The target is glutaredoxin from Sanguibacter gelidistatuariae.

Target sequence: MVGTSAQTNRGDHVTTPTAPALTVTVVTANACHHCHDAIDVLMKNALSYQIDVREVPSSCAEGRELIATHRPPMSPLVLINGEYFSSGRLPRKKLRDYLNAHATPVVVDSDLTPQAARHHG

Starting nanobody, numbered sequentially: QVQLVESGGGLVQPGGSLRLSCAASGFTFIYSLMGWFRQDPGKEREFVAALFPSGDDAAYADSVKGRFTISRDNAKNTLYLQMNNPKPEDTAVYYCARLRVSGGKLTIENVDYWGQGTQVTVSS

Backbone model:
């Protein structure tokens, strides 16, 4: 080595490339049965896939703007990374296929986080 | 404007039971992932339980599984923690929390609002 030991900052962690989380925005309305179902399903999927679920009321400024832009025929409006995904009843098969194709699975860190446990009666 | 107000803490004997309540206001409770955390003095808050908006699915820390039950009453905007068979190591300040789901983790970094806390003391 001819005097060219490249010294990177030894305090830096070697970063492993990770896919960014998908942002799922749910624009909700009052008295909306499909909104409750959509948020519940999406939050449960966030345990298995790297997605971030945001609820945005249609009555707030952001929600009004999103409704004006996308003009969904029904509530809720669901966007993934800002792009229209669905409105009304959340299409479960379309969601599953989309997440399998585009989302990074969650890596469970048992040393730092309790493992979630689910039971259905 | 978000408020989370815990109640129901106190002294309980080992093997007894205690029910914590959390009254929520200032946000859409029925769409929210809600949870309980607890803290020993000098330690970070640790996850206890979380409950999805439906009220049908819950996540628990291993240390409380089978003993504690989280539940919600969406009509009353109230979250509950039923503590059965408490042990001395369950002694802590218990905090109601609203969580963001991000990356599948249920840690203090995912909490966007905390209650004031309620003390639970399990006699030894």
């Amino acid at each position: 080595m001819v005097g060219t030991s490249a010294q990177t900052n030894r305090g830096d962690h070697v970063t492993t490339p990770t896919a960014p989380a998908l942002t799922v925005t749910v624009v909700t309305a009052n008295a909306c049965h499909h909104c409750h179902d959509a948020i519940d399903v999406l939050m449960k999927n966030a345990l298995s896939y790297q997605i971030d679920v945001r609820e945005v009321p249609s009555s707030c400024a952001e929600g009004r703007e999103l409704i004006a832009t996308h003009r969904p025929p029904m509530s809720p409006l669901v966007l993934i990374n800002g792009e229209y995904f669905s409105s009304g009843r959340l299409p479960r098969k379309k969601l599953r296929d989309y997440l399998n194709a585009h989302a990074t699975p969650v890596v469970v860190d048992s040393d730092l986080t309790p493992q979630a446990a689910r039971h259905h009666g | 404007q978000v408020q989370l107000v815990e109640s129901g803490g106190g002294l309980v004997q080992p093997g007894g039971s205690l029910r914590l309540s959390c009254a929520a206001s200032g946000f859409t409770f029925i769409y929210s992932l809600m949870g309980w955390f607890r803290q020993d003095p000098g330690k970070e808050r640790e996850f206890v339980a979380a409950l999805f908006p439906s009220g049908d699915d819950a996540a628990y820390a291993d240390s409380v599984k089978g003993r504690f039950t989280i539940s919600r009453d969406n009509a009353k905007n109230t979250l509950y923690l039923q503590m059965n068979n408490p042990k001395p190591e369950d002694t802590a300040v218990y905090y109601c929390a609203r969580l963001r789901v991000s990356g599948g983790k249920l840690t203090i970094e995912n909490v966007d609002y905390w209650g004031q806390g309620t003390q639970v003391t399990v006699s030894s």

All structures and binding outcomes here are computed predictions, and none has been measured.

## Mutant 1

What does D57->E + L106->F do to the starting binder? It is predicted to improve binding and becomes the working design. In CDR2, D57 forms a salt bridge with target K44 but lies near the like-charged target D40. E57 loses both interactions while still resting against K44. In CDR3, F106 reaches target L47, where L106 had no lasting contact. The added hydrophobic contact may help, but the binder also moves and neither substitution is tested alone.

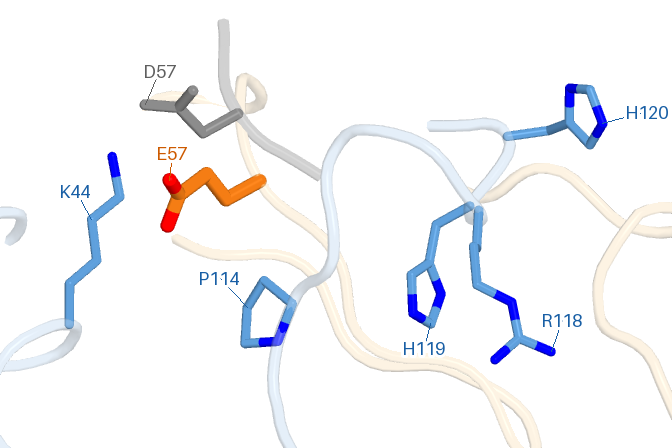
D57->E near target K44 and P114, with the old side chain in gray, the new one in orange and target residues in blue. Dashes in these pictures mark polar contacts in a single prediction; the description keeps to bonds found in a majority of the models.

## Mutant 2

How does Y31->V + S102->T fare? It ranks far lower and is dropped. In CDR1, Y31 lies against target T28, C35, H36, I39 and E55 and hydrogen-bonds to the backbone of A29. The shorter valine keeps only H36, I39 and E55. In CDR3, T102 loses the serine's hydrogen bond to target D52. Either loss could contribute.

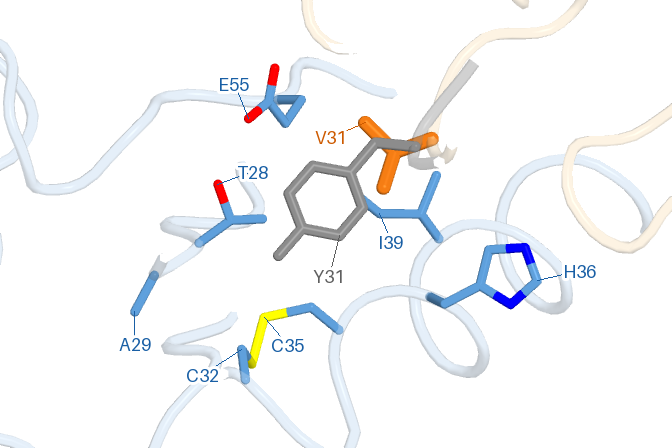
Y31->V with target T28, A29, C35, H36, I39 and E55.

## Mutant 3

What follows from F52->Y in CDR2? It is expected to reduce affinity, so F52 stays. Both rings meet target M43, K44 and L47, although the binder repositions. The contacts leave the result unexplained, but a hydroxyl may be awkward on this largely nonpolar patch.

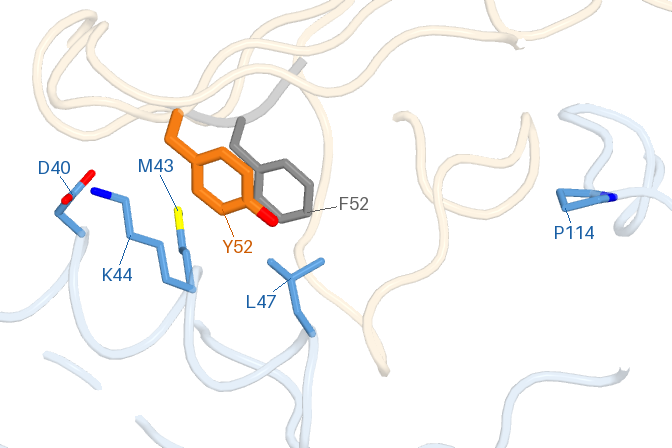
F52->Y with target M43, K44 and L47.

## Mutant 4

Where does I30->L + S54->G rank? It ranks higher and becomes the working design. In CDR1, L30 keeps the backbone hydrogen bond to target H36 and now also nestles against that residue. In CDR2, G54 gives up the serine's side-chain hydrogen bonds to target D40 and K44 but retains the backbone bond to D40. A closer fit at either site could account for the gain.

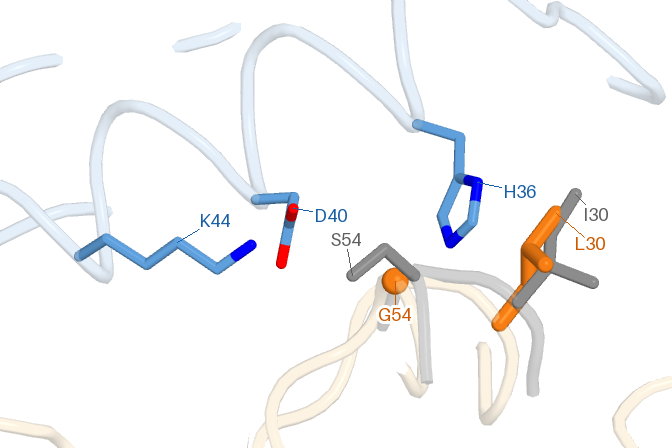
I30->L + S54->G with target H36, D40 and K44.

## Mutant 5

What is the effect of D56->I in CDR2? It is predicted to impair binding and is not kept. Isoleucine preserves the backbone hydrogen bond to target A117 and removes a negative charge near target D40, but it sacrifices the salt bridge to target K44. That attraction apparently outweighs the repulsion.

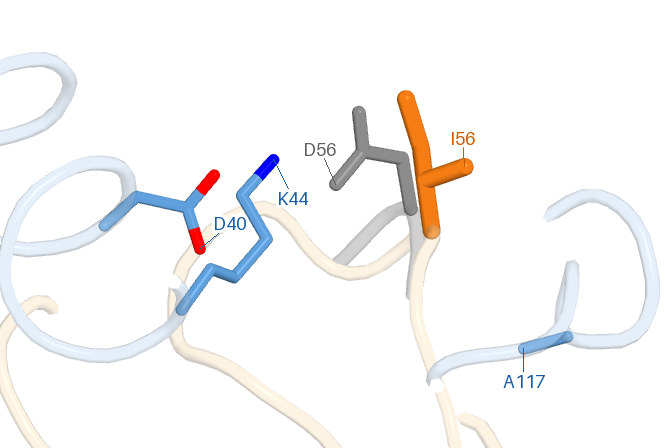
D56->I with target D40, K44 and A117.

## Mutant 6

How does P53->S + G103->S compare? It ranks much worse, leaving the working design unchanged. In CDR2, S53 still meets target H36 and M43 but loses the proline's contact with D40. In CDR3, S103 gains contact with target Q50 and a backbone hydrogen bond to I51. Proline restricts a backbone and glycine frees it, so altered loop shapes may cost more than the new contacts repay.

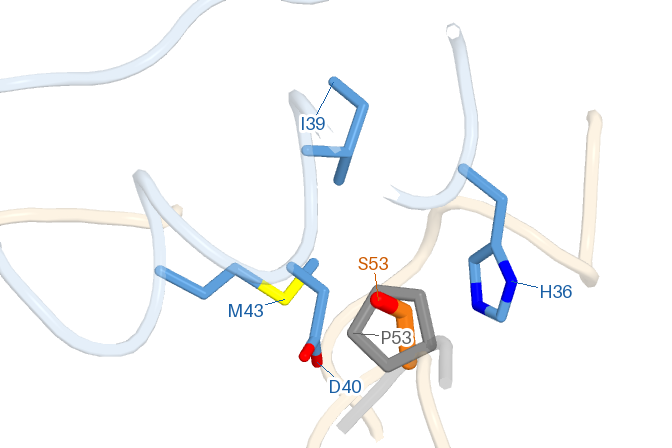
P53->S with target H36, I39, D40 and M43.

## Mutant 7

What happens with A58->S + G104->R? The pair is expected to hurt badly and is discarded. In CDR2, S58 loses the alanine's backbone hydrogen bond to target Q115. In CDR3, arginine presses against target L47 and V106, which glycine only grazed. A bulky, charged group may suit these hydrophobic neighbors poorly. As the binder moves, its Y31 also loses the bond to target A29.

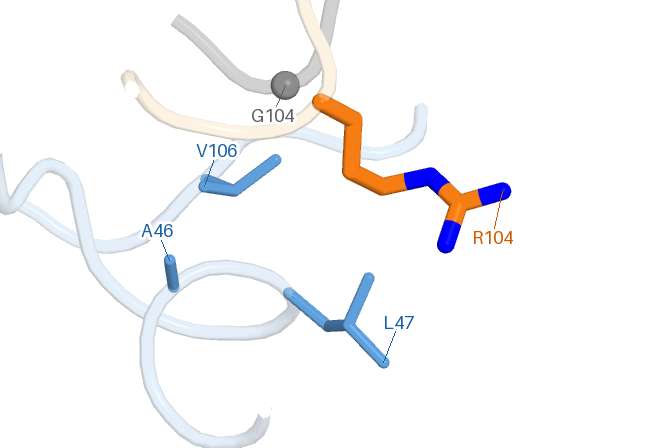
G104->R with target A46, L47 and V106.

## Mutant 8

What does L33->Y do in CDR1? It ranks far worse, so L33 remains. Leucine only brushes target M43, yet with tyrosine the complex cannot be placed reliably. The larger ring may crowd the interface or neighboring loops, though its contacts are unknown.

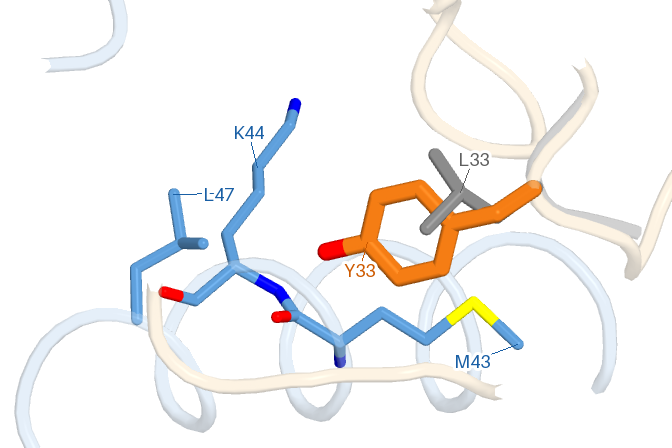
L33->Y laid onto the earlier design's pose, with target M43, K44 and L47.

## Mutant 9

How does P53->G + G54->I perform in CDR2? It is predicted to impair binding sharply and is set aside. G53 loses the proline's backbone hydrogen bond to target H36 and its contacts with D40 and M43. I54 leans on H36 and D40 but lacks the glycine's backbone bond to D40. Together they probably reshape a turn that fitted this target helix.

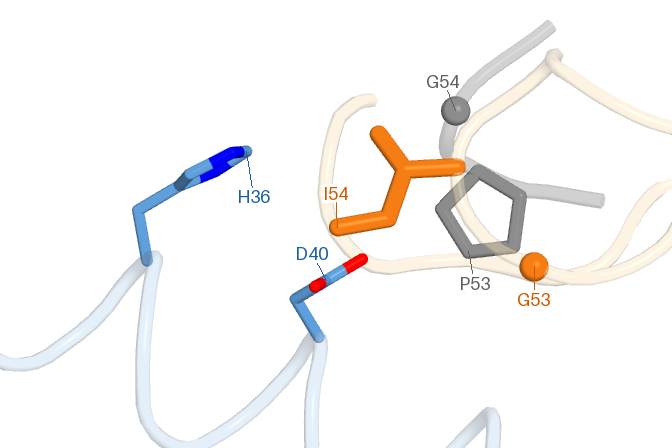
P53->G + G54->I near target H36 and D40, with the old binder laid onto the new pose.

## Mutant 10

What comes of K105->L in CDR3? It is expected to enhance affinity and joins the working design. Lysine has no persistent target contact, and leucine only skims target L112. The binder resettles, however. Its V101 trades contact with target A46 for contact and a backbone hydrogen bond with V53, while Y31 loses its bond to target A29. The benefit may be indirect, although mutant 6 shows the same V101 exchange and ranks much worse.

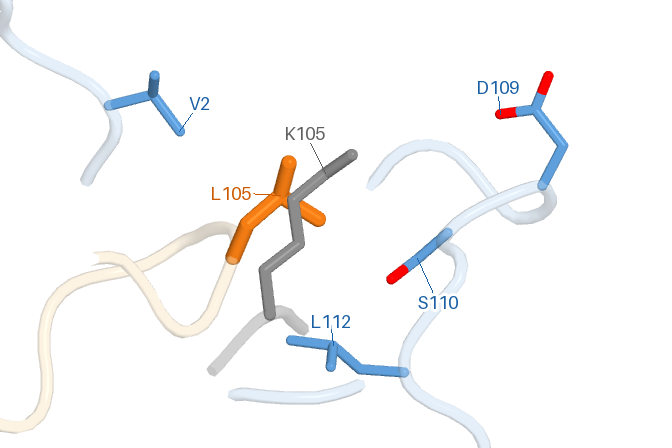
K105->L with target D109, S110 and L112.

## Mutant 11

Where does G54->E + E57->R land? It ranks far lower and is dropped. No dependable arrangement emerges to replace the one in which G54 bonds to target D40 and E57 rests on target K44 and P114. Charge offers a possible explanation, since these CDR2 substitutions would put glutamate near D40 and arginine near K44.

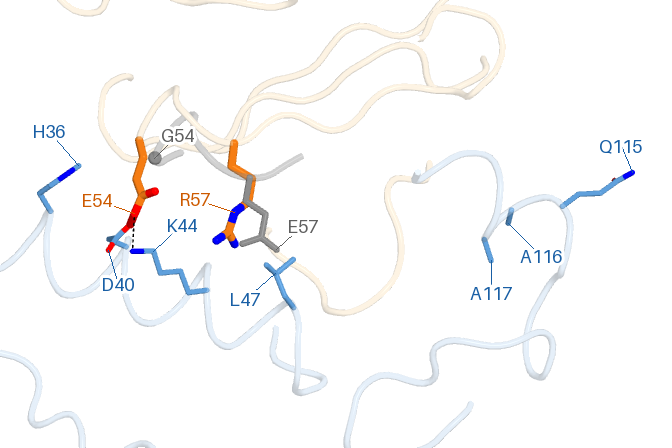
G54->E + E57->R with target H36, D40, K44 and L47.

## Mutant 12

What does F52->L + G55->I bring to CDR2? A large reduction in affinity is expected, so neither is kept. L52 retains target M43 but no longer reaches K44 or L47. I55 meets target D40, whereas glycine only lightly touched A117. Binder P53 and G54 lose their backbone bonds to target H36 and D40, suggesting a displaced loop.

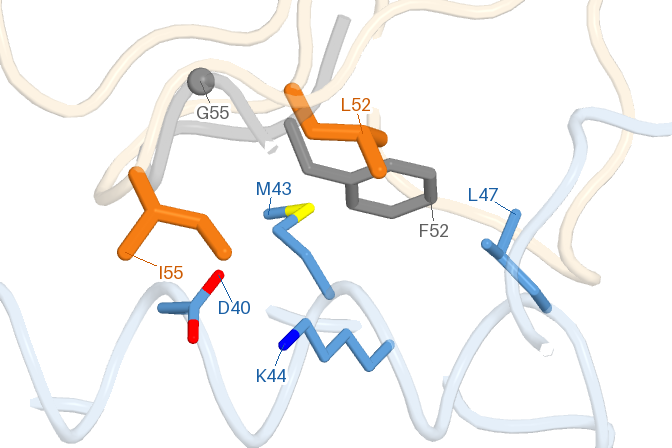
F52->L + G55->I with target D40, M43, K44 and L47.

## Mutant 13

How does L33->A fare? It ranks much lower, and L33 stays. Both side chains make only glancing contact with target M43, so direct contacts do not explain the drop, though the binder does move. Given the tyrosine result, leucine may be the size that best supports the surrounding loops.

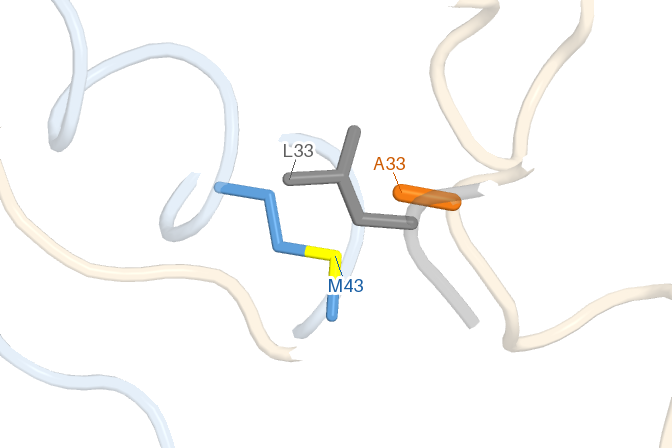
L33->A with target M43.

## Mutant 14

What results from V101->M + S102->N in CDR3? The pair is expected to hurt and is not carried forward. M101 keeps the valine's contacts with target M43 and V53, and N102 hydrogen-bonds to target D52, which serine only brushed. Meanwhile, binder F52 slips off target K44 and L47, and P53 loses its bond to target H36. The local gain seems to come at CDR2's expense.

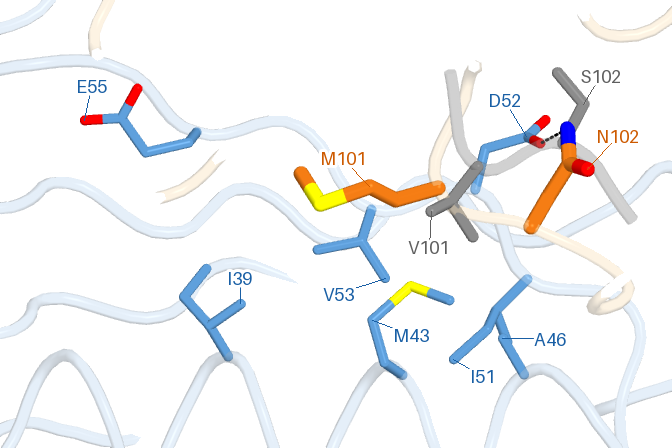
V101->M + S102->N with target M43, D52 and V53.

## Mutant 15

What does F52->M do? It is predicted to impair binding severely, so F52 remains. Methionine keeps only target M43, and neighboring binder P53 loses its hold on target H36, D40 and M43. Alongside the leucine and tyrosine results, this suggests that the site prefers a broad ring without a polar group.

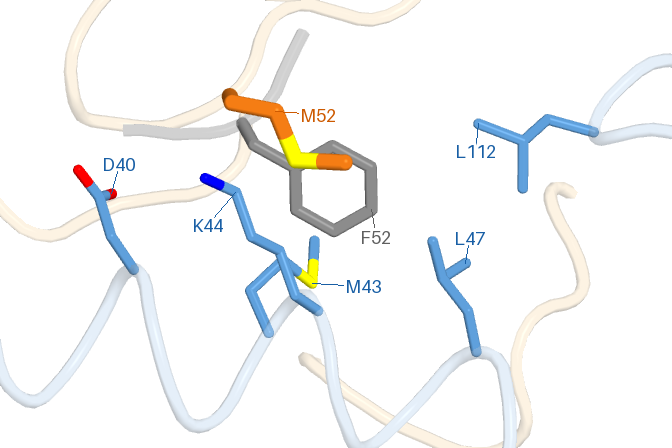
F52->M with target D40, M43, K44 and L47.

## The design and its target

The best design is mutant 10, carrying I30->L + S54->G + D57->E + K105->L + L106->F. It ranks far higher than the start, and its interface is modelled with confidence.

Final sequence: QVQLVESGGGLVQPGGSLRLSCAASGFTFLYSLMGWFRQDPGKEREFVAALFPGGDEAAYADSVKGRFTISRDNAKNTLYLQMNNPKPEDTAVYYCARLRVSGGLFTIENVDYWGQGTQVTVSS

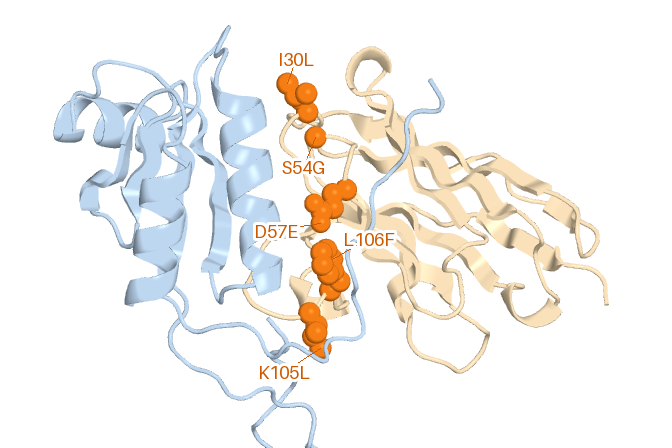
The final complex, with the target in pale blue, the binder in pale orange and side chains that differ from the start as orange spheres.

The predictions favor a binder that covers the target helix running from C35 to L47. Binder Y31 spreads a large aromatic side chain across target C35, H36 and I39, with L30 beside H36. Binder F52 lays a nonpolar ring over target M43, K44 and L47. A compact P53 and G54 turn supplies backbone hydrogen bonds to target H36 and D40, while acidic binder D56 pairs with target K44.

In CDR3, the predictions favor hydrophobic side chains: V101 against target M43 and V53, F106 against target L47 and L112, and leucine over lysine at position 105. Backbone bonds from binder D56 and A58 to target A117 and Q115 extend the interface along the target's tail.

Single substitutions argue for keeping binder L33, F52 and D56. Paired ones suggest, less certainly, avoiding a smaller residue at 31, replacement of P53, bulk at 54, 55 or 104, and added charges facing like charges on target D40 or K44. New contacts are not expected to pay off when they pull CDR2 away from the helix.